The target was the thiamine biosynthesis protein ThiS.

Target sequence: MHVELNGERVETDAATLADLLESRGFGGKVVATAVNGDFVPVGLRAGTALKDGDRIEVLAPMQGG

Starting antibody Fv, numbered sequentially along each chain: VH: QVQLQQSGTELKKPGASVKISCKATGYTFTSRQMEWIKQRPGHGLEWIGEIGLRSGRTNYNENFKGKATFTANTSSNTVYMQLSSLTSEDSAVYYCARMDAKQLYFYWGQGTLVTVSA VL: DIVMTQSQKFMSTSVGDRVSVTCKASQNLEIYLAWYQEKPGQSPKTLIYSTSKRASGVPDRFTGSASGTDFTLTITNVQSEDLAEYFCQQMYDPPITFGGGTKLEIK

Computed backbone of the complex, before any changes:
């Protein structure tokens, strides 16, 4: 399936948000995640199924200015 | 700067319903879900749930299912929370809050006082 | 549900002092903890997110830290405007939960 990850089109066979993060090298990293604009807490990532065309954001915490 | 403007104080009788609005104004880079939070003296802060402004998705705290209902008007950046079958336990200040576009914290509305008394 | 405990409901301090507000989580939150300030007559304002990051415009006399599941908001050089209630909040797993709050008075 195809998803948009941080604005880039990505082909993946990951079933969940947690699986996608692991496959893309975010495993063990401290990040914030959103699916289709909605924040997904860490505890829900393994239960968040991905669909074709989902828009996924992976955000590192940043000092705003 | 993002600002959340909530509707004004409500005085209601038991059994009535109330609808509170929360409008986002100012600079908005991306839309995130809007959170609703109840603050009652002696009970602290309780998360009621959230609604996605663009997705329309809702997620309710189990303790508020059947009590709270969220709706949104995306063209006006406004969300609503309706509280049904009001009792004195629903007397509280209700906040809307919105997550920052990039960081894990909320901007809070000014609060809406709801008082339920016979 | 993740329980957030602020064991001190009330603290008194003086201008110029150093004070620490504590919060204990019922499980590991990694870094997903925030601190809010609620001044009298005002809505909550974010001070600290991701355990130790200051929100925009927050003075650097506010710092956040953690040891395991014990989280601390430290205020140095306390000012009269720091009169407020301070809450911790976890965002690791729903439902989102808050500590019971700590009211700080300035003598």
């Amino acid at each position: 399936m195809h998803v948009e990850l941080n604005g880039e089109r990505v082909e993946t066979d990951a079933a969940t948000l947690a699986d996608l993060l692991e496959s893309r090298g975010f495993g063990g990293k401290v990040v914030a995640t959103a699916v289709n604009g909605d924040f997904v807490p860490v505890g829900l990532r393994a239960g968040t199924a991905l669909k074709d065309g989902d828009r996924i954001e992976v955000l590192a915490p940043m000092q705003g200015g | 700067q993002v600002q959340l403007q909530q509707s004004g104080t409500e005085l209601k009788k038991p059994g009535a319903s109330v609808k509170i609005s929360c409008k986002a104004t100012g600079y908005t880079f991306t839309s995130r879900q809007m959170e609703w939070i109840k603050q009652r003296p002696g009970h602290g802060l309780e998360w009621i749930g959230e609604i996605g402004l663009r997705s329309g998705r809702t997620n309710y705290n189990e303790n508020f299912k059947g009590k709270a209902t969220f709706t949104a008007n995306t063209s006006s950046n406004t969300v609503y929370m309706q509280l049904s079958s009001l009792t004195s336990e629903d007397s509280a200040v209700y906040y809307c809050a919105r997550m920052d576009a990039k960081q894990l914290y909320f901007y809070w509305g000014q609060g809406t006082l709801v008082t339920v008394s016979a | 549900d993740i329980v957030m405990t602020q064991s001190q409901k009330f603290m008194s301090t003086s201008v110029g002092d150093r004070v620490s507000v504590t919060c204990k989580a019922s499980q590991n939150l990694e870094i997903y903890l925030a601190w809010y300030q609620e001044k009298p007559g005002q809505s909550p304002k974010t001070l600290i997110y991701s355990t130790s990051k200051r929100a925009s415009g927050v003075p650097d006399r506010f710092t956040g830290s953690a040891s395991g599941t014990d989280f601390t908001l430290t205020i140095t050089n306390v000012q009269s405007e720091d009169l407020a209630e301070y809450f911790c909040q976890q965002m690791y797993d729903p439902p989102i939960t808050f500590g019971g709050g700590t009211k700080l008075e300035i003598k």

All structures and binding effects here were predicted by computation, not measured in a lab.

## Variant 1

In silico, S to V at heavy-chain position 55, with R to N at light-chain position 54 and Y to N at light-chain position 92, lowered affinity relative to the starting design, which remained the incumbent.

Heavy-chain S55 in CDR-H2 had hydrogen-bonded to target D38, which a valine side chain cannot do. Light-chain Y92 in CDR-L3 had rested on target V42 and made backbone hydrogen bonds with V42 and G43, whereas asparagine only grazed the area. Light-chain position 54 made no lasting contact either way, so the other losses were the likelier causes.

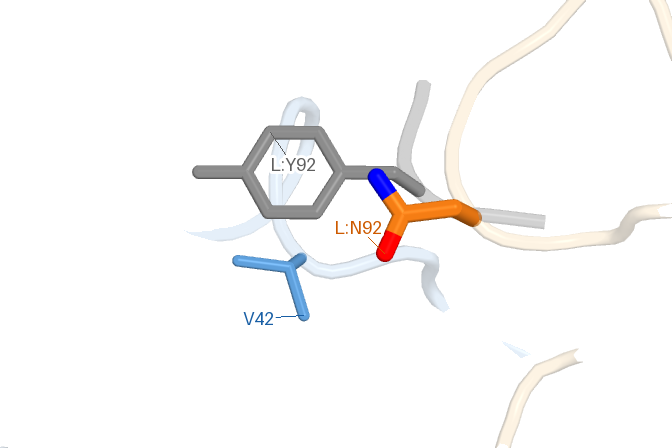
Y to N at light-chain position 92 near target V42, with the old side chain gray, the new one orange and the target blue. Throughout, dashed lines are the polar contacts of just the one model drawn; only those that persist from model to model count as bonds in the text.

## Variant 2

With S to R at heavy-chain position 55, L to M at heavy-chain position 104 and D to V at light-chain position 93, predicted affinity fell sharply.

The original residues had engaged target D38, A32 and G43, respectively. The variant could not be placed reliably on the target, so there were no new contacts to explain the drop.

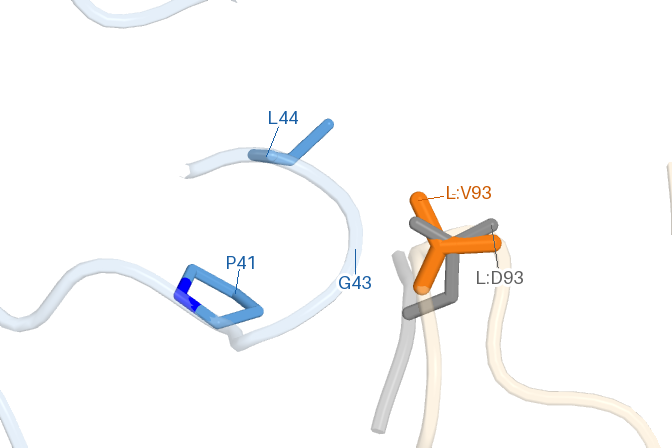
D to V at light-chain position 93, with target P41, G43 and L44.

## Variant 3

What G to A at heavy-chain position 52 did, basically, was reduce predicted binding.

This CDR-H2 glycine had just brushed target D38, and with alanine the pose became uncertain. Space may have been tight there, or the loop may have needed glycine's backbone freedom.

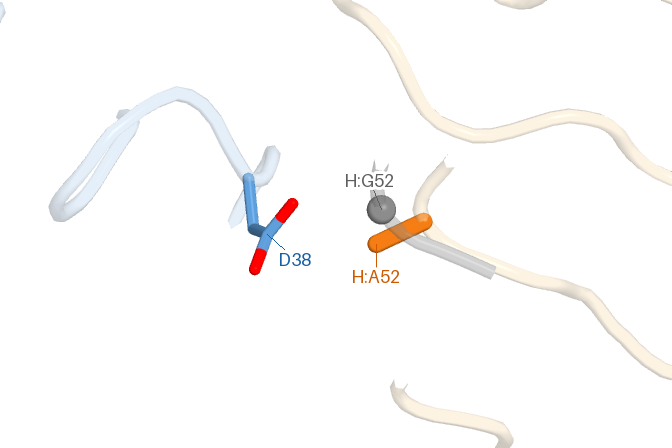
G to A at heavy-chain position 52, beside target D38.

## Variant 4

With R to M at heavy-chain position 32 and L to T at heavy-chain position 104 in place, the binder was expected to bind far worse.

Heavy-chain R32 in CDR-H1 had formed a salt bridge with target E57 and a hydrogen bond to the G37 backbone, and methionine could supply neither. Threonine offered less hydrophobic surface than heavy-chain L104, which had leaned on target A32. No trustworthy pose emerged, and the effects could not be separated.

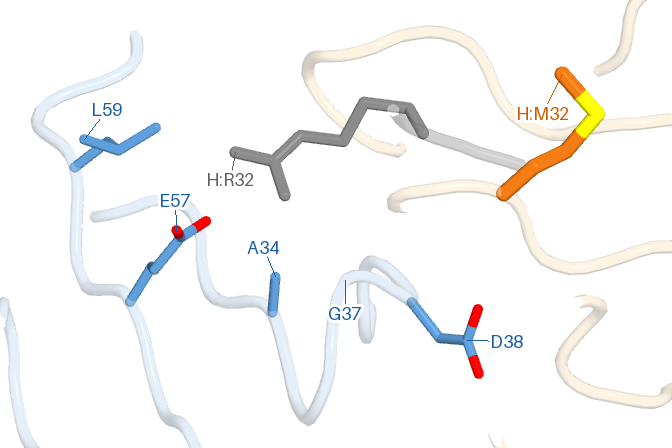
R to M at heavy-chain position 32, near target G37, D38 and E57.

## Variant 5

Y to F at light-chain position 32 left the Fv a stronger binder in the prediction, and this became the incumbent.

The CDR-L1 tyrosine had packed against target V42 and hydrogen-bonded to the V31 backbone. Phenylalanine gave up that bond, kept V42 and added F39, while neighboring light-chain I31 reached target P61. Removing the hydroxyl apparently let the ring settle among nonpolar side chains, which was worth more than the hydrogen bond.

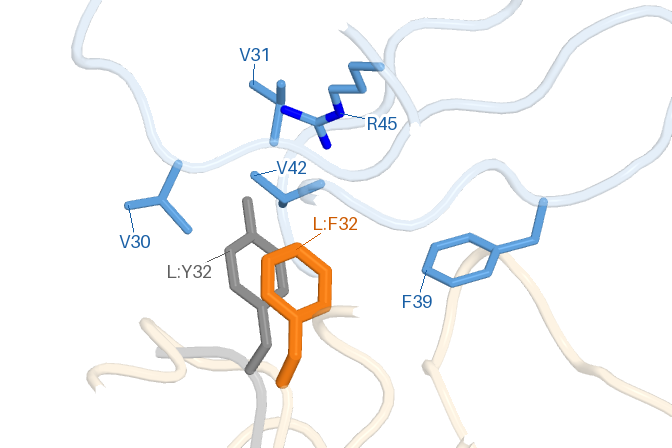
Y to F at light-chain position 32, with target V31, F39 and V42.

## Variant 6

In silico, K to R at heavy-chain position 102 together with P to L at light-chain position 94 raised affinity, and both were carried forward.

In CDR-H3, the lysine had hardly reached the strand residue L59 of the target, while the longer arginine lay against it. In CDR-L3, leucine covered target P41 and L44 as proline had, perhaps more snugly. Neither replacement was tested alone. The gain came despite heavy-chain R32 losing its bonds to target G37 and E57.

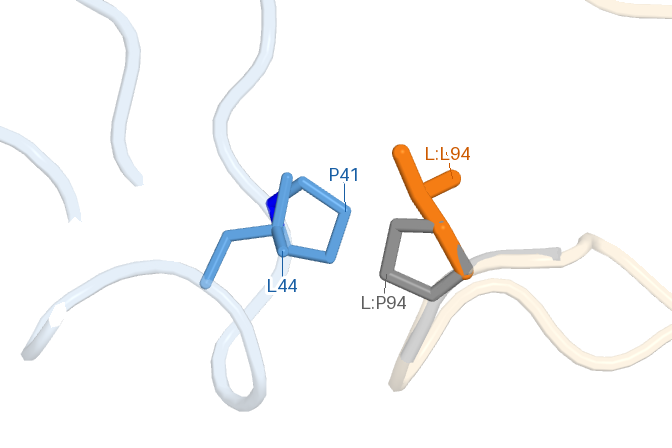
P to L at light-chain position 94, against target P41 and L44.

## Variant 7

With L to Y at light-chain position 94, computed affinity fell steeply, so leucine stayed.

Tyrosine still contacted target P41 and L44, but light-chain F32 came away from target A32 and F39. The bulky ring probably disturbed the seating of the light chain, costing packing elsewhere.

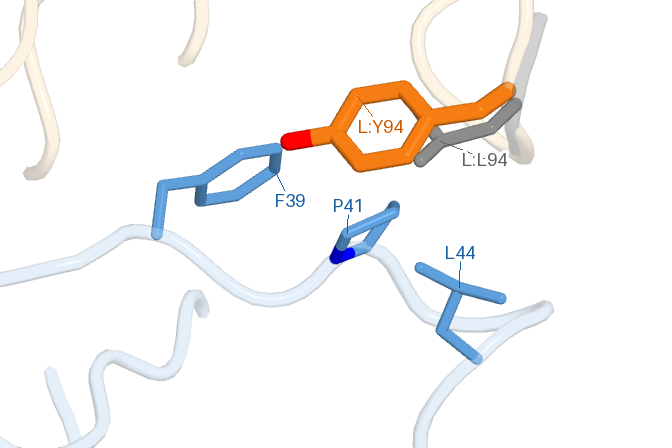
L to Y at light-chain position 94, with target F39, P41 and L44.

## Variant 8

The combination of G to S at heavy-chain position 52, K to R at light-chain position 53 and L to M at light-chain position 94 reduced modelled binding.

The new serine hydrogen-bonded to target D38, but heavy-chain S55 lost its own bond to that residue, so this was merely a trade. In CDR-L2, light-chain K53 had bonded to the backbone of target P61, and arginine lay against Q63 instead. Methionine kept leucine's partners. Any of the replacements could have contributed, though heavy-chain position 52 had also fared poorly with alanine.

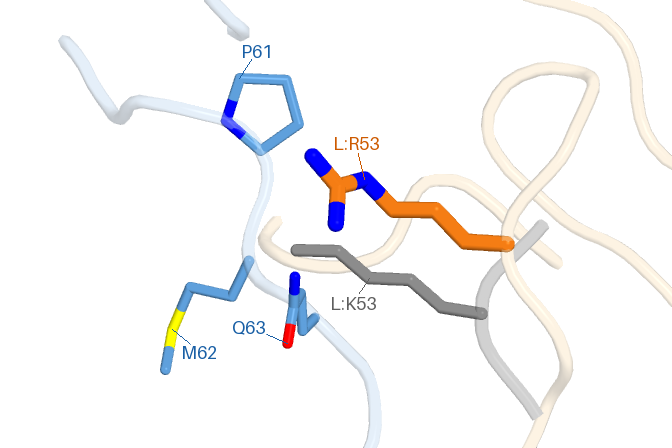
K to R at light-chain position 53, with target P61, M62 and Q63.

## Variant 9

With R to E at heavy-chain position 57, M to V at heavy-chain position 99 and M to F at light-chain position 91, the binder was predicted to bind worse than the incumbent.

The CDR-H2 arginine had only skimmed the target, but glutamate put a negative charge near target D38, a likely source of repulsion. Both other positions still touched target F39, yet light-chain F32 lost that contact, possibly crowded out by the new ring at light-chain position 91.

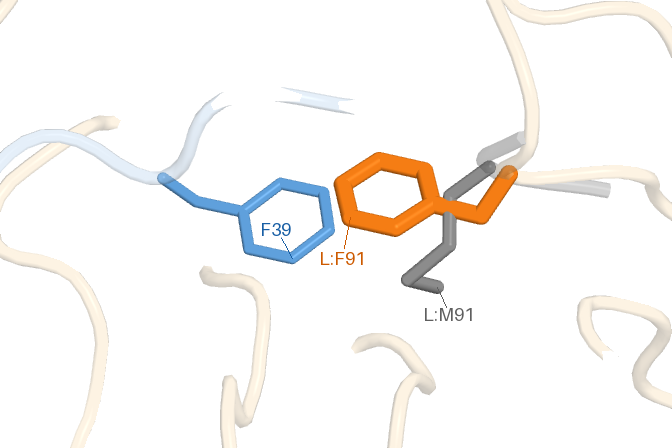
M to F at light-chain position 91, beside target F39.

## Variant 10

S to G at heavy-chain position 31, Q to G at heavy-chain position 33 and D to I at light-chain position 93 left a much weaker binder in the calculation.

Heavy-chain S31 had been marginal, but Q33 had packed against target D38 and F39 and hydrogen-bonded to the F39 backbone. Glycine removed that side chain and could have loosened CDR-H1. Light-chain D93 had sat against target G43. With no dependable pose, the cause stayed open.

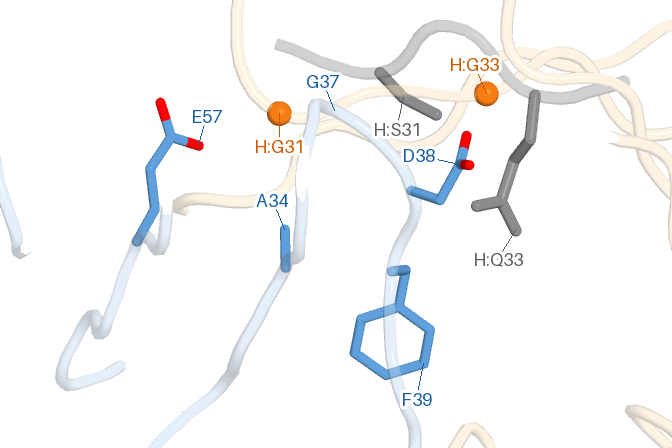
Q to G at heavy-chain position 33 and S to G at heavy-chain position 31, near target G37, D38 and F39.

## Variant 11

In silico, D to G at light-chain position 93 lowered affinity by a wide margin.

Aspartate had fitted against G43 in the target's short helix, whereas glycine made only glancing contact with P41. Light-chain K53 picked up target Q63, which evidently did not compensate. Since valine and isoleucine had also appeared in poor variants, aspartate's particular shape or polarity may have mattered, although it showed no salt bridge.

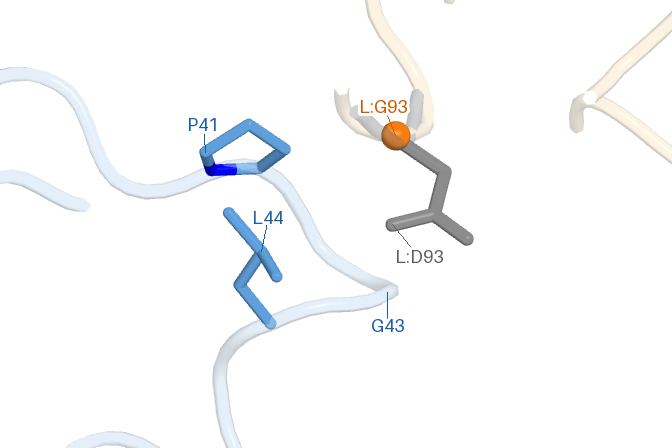
D to G at light-chain position 93, with target P41, G43 and L44.

## Variant 12

With S to D at heavy-chain position 31, predicted affinity stayed about where it was, and the incumbent kept serine.

Both residues made only faint contact with target G37. At the rim of the interface, the added charge seemed to have little to attract or repel.

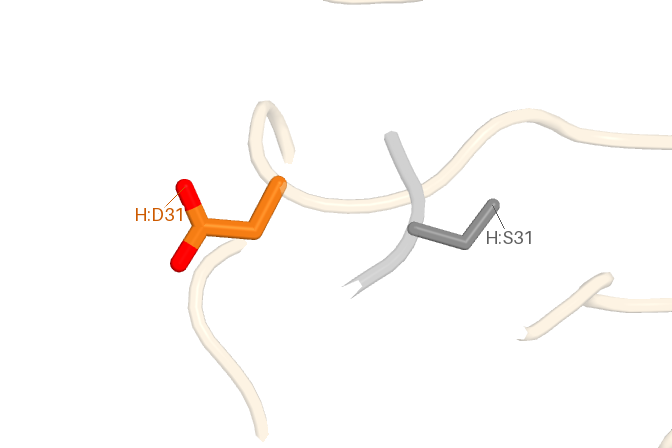
S to D at heavy-chain position 31, with the old binder laid onto the new pose and no target residue close enough to draw.

## Variant 13

What K to V at light-chain position 53 and D to H at light-chain position 93 did was greatly reduce expected binding.

Valine exchanged lysine's hydrogen bond to the target P61 backbone for packing against M62 and Q63, and histidine touched L44 as well as G43. The pose shifted, however. Other binder residues gained target M62, while light-chain E30 left target V30 and light-chain F32 left A32 and F39. Contacts near the target's tail appeared to be a poor exchange for that CDR-L1 packing.

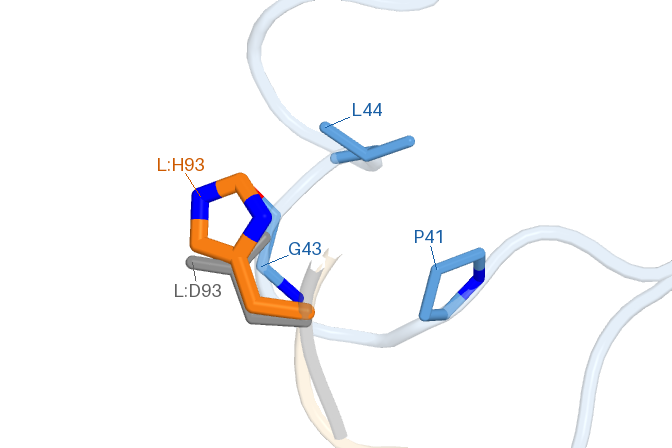
D to H at light-chain position 93, with target P41, G43 and L44.

## Variant 14

With M to I at heavy-chain position 99, A to I at heavy-chain position 101 and I to F at light-chain position 96, the binder was predicted to bind better, and it became the incumbent.

Heavy-chain I99 kept methionine's contact with target F39. Heavy-chain A101 had reached only F39, but isoleucine also covered T33, A34 and L59 on the target's strands. Light-chain position 96 in CDR-L3, previously without a stable contact, now met target F39 and P41. Heavy-chain R32 regained target G37 and E57, though light-chain F32 lost A32. Filling space around F39 with hydrophobic side chains was the likely benefit, but no single replacement could be credited.

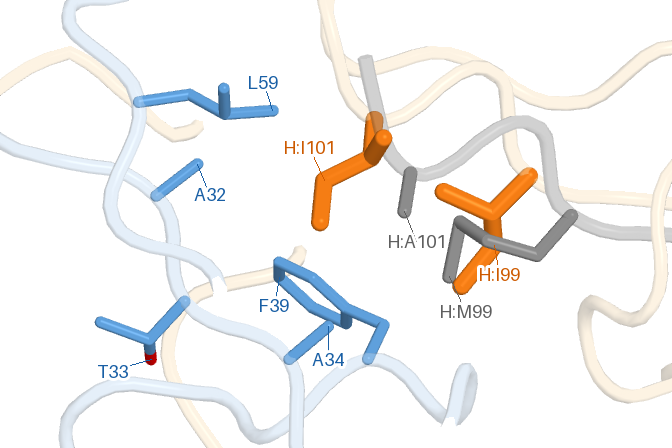
A to I at heavy-chain position 101 and M to I at heavy-chain position 99, with target T33, A34, F39 and L59.

## Variant 15

I to V at heavy-chain position 99, F to L at light-chain position 32 and Y to W at light-chain position 92 left a far weaker binder in the model, and none was kept.

Valine still touched target F39, but leucine met A32 instead of F39 and V42. Tryptophan spread over target V30, V42 and R45, keeping the backbone bond to V42 but losing the one to G43. Heavy-chain R32 also lost target G37 and E57, and heavy-chain L104 traded P61 for A32. Exchanging bulk between the light-chain positions may have unsettled the whole fit.

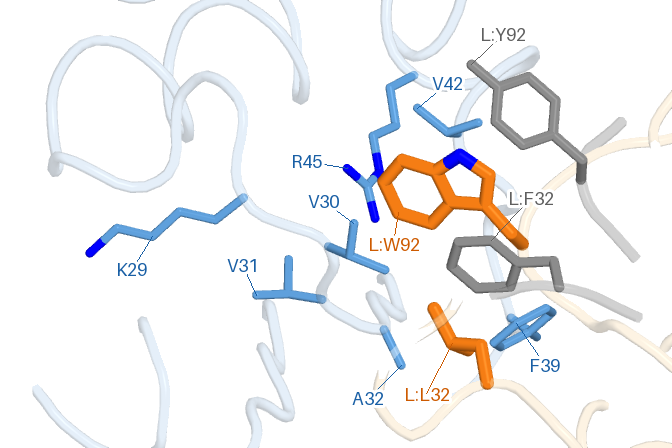
Y to W at light-chain position 92 and F to L at light-chain position 32, with target V30, A32, F39, V42 and R45.

## The resulting design

Variant 14 was the best overall, with a confidently modelled interface and far better predicted binding than the start. It carried heavy-chain I99, I101 and R102 and light-chain F32, L94 and F96.

Final sequence: VH: QVQLQQSGTELKKPGASVKISCKATGYTFTSRQMEWIKQRPGHGLEWIGEIGLRSGRTNYNENFKGKATFTANTSSNTVYMQLSSLTSEDSAVYYCARIDIRQLYFYWGQGTLVTVSA VL: DIVMTQSQKFMSTSVGDRVSVTCKASQNLEIFLAWYQEKPGQSPKTLIYSTSKRASGVPDRFTGSASGTDFTLTITNVQSEDLAEYFCQQMYDLPFTFGGGTKLEIK

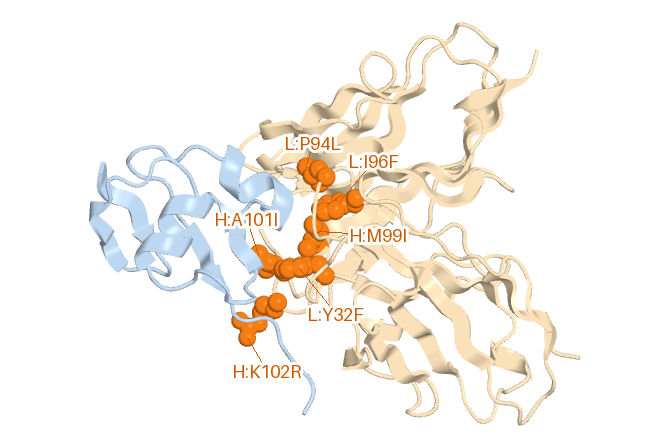
The final complex, with the target pale blue, the binder pale orange and the side chains that differ from the start as orange spheres.

Above all, the predictions favored a close hydrophobic enclosure of target F39, built from aliphatic heavy-chain I99, I101 and L104, light-chain M91, and aromatic light-chain F32 and F96. At the target's P41 to L44 stretch, they favored light-chain Y92 with its backbone hydrogen bonds, D93 against G43, and a medium-sized aliphatic residue such as leucine at position 94.

Polar contacts framed that core. Heavy-chain Q33 bonded to the target F39 backbone, heavy-chain S55 to target D38, and the heavy-chain R102 backbone to target M62. Heavy-chain R32 paired with target E57, although one improvement had come without that salt bridge.

The clearest things to avoid were tyrosine at light-chain position 94, stripping the side chain from light-chain position 93, and enlarging heavy-chain G52. Mixed variants also argued, less directly, against negative charge near target D38 and against anything that pulled light-chain F32 away from target F39.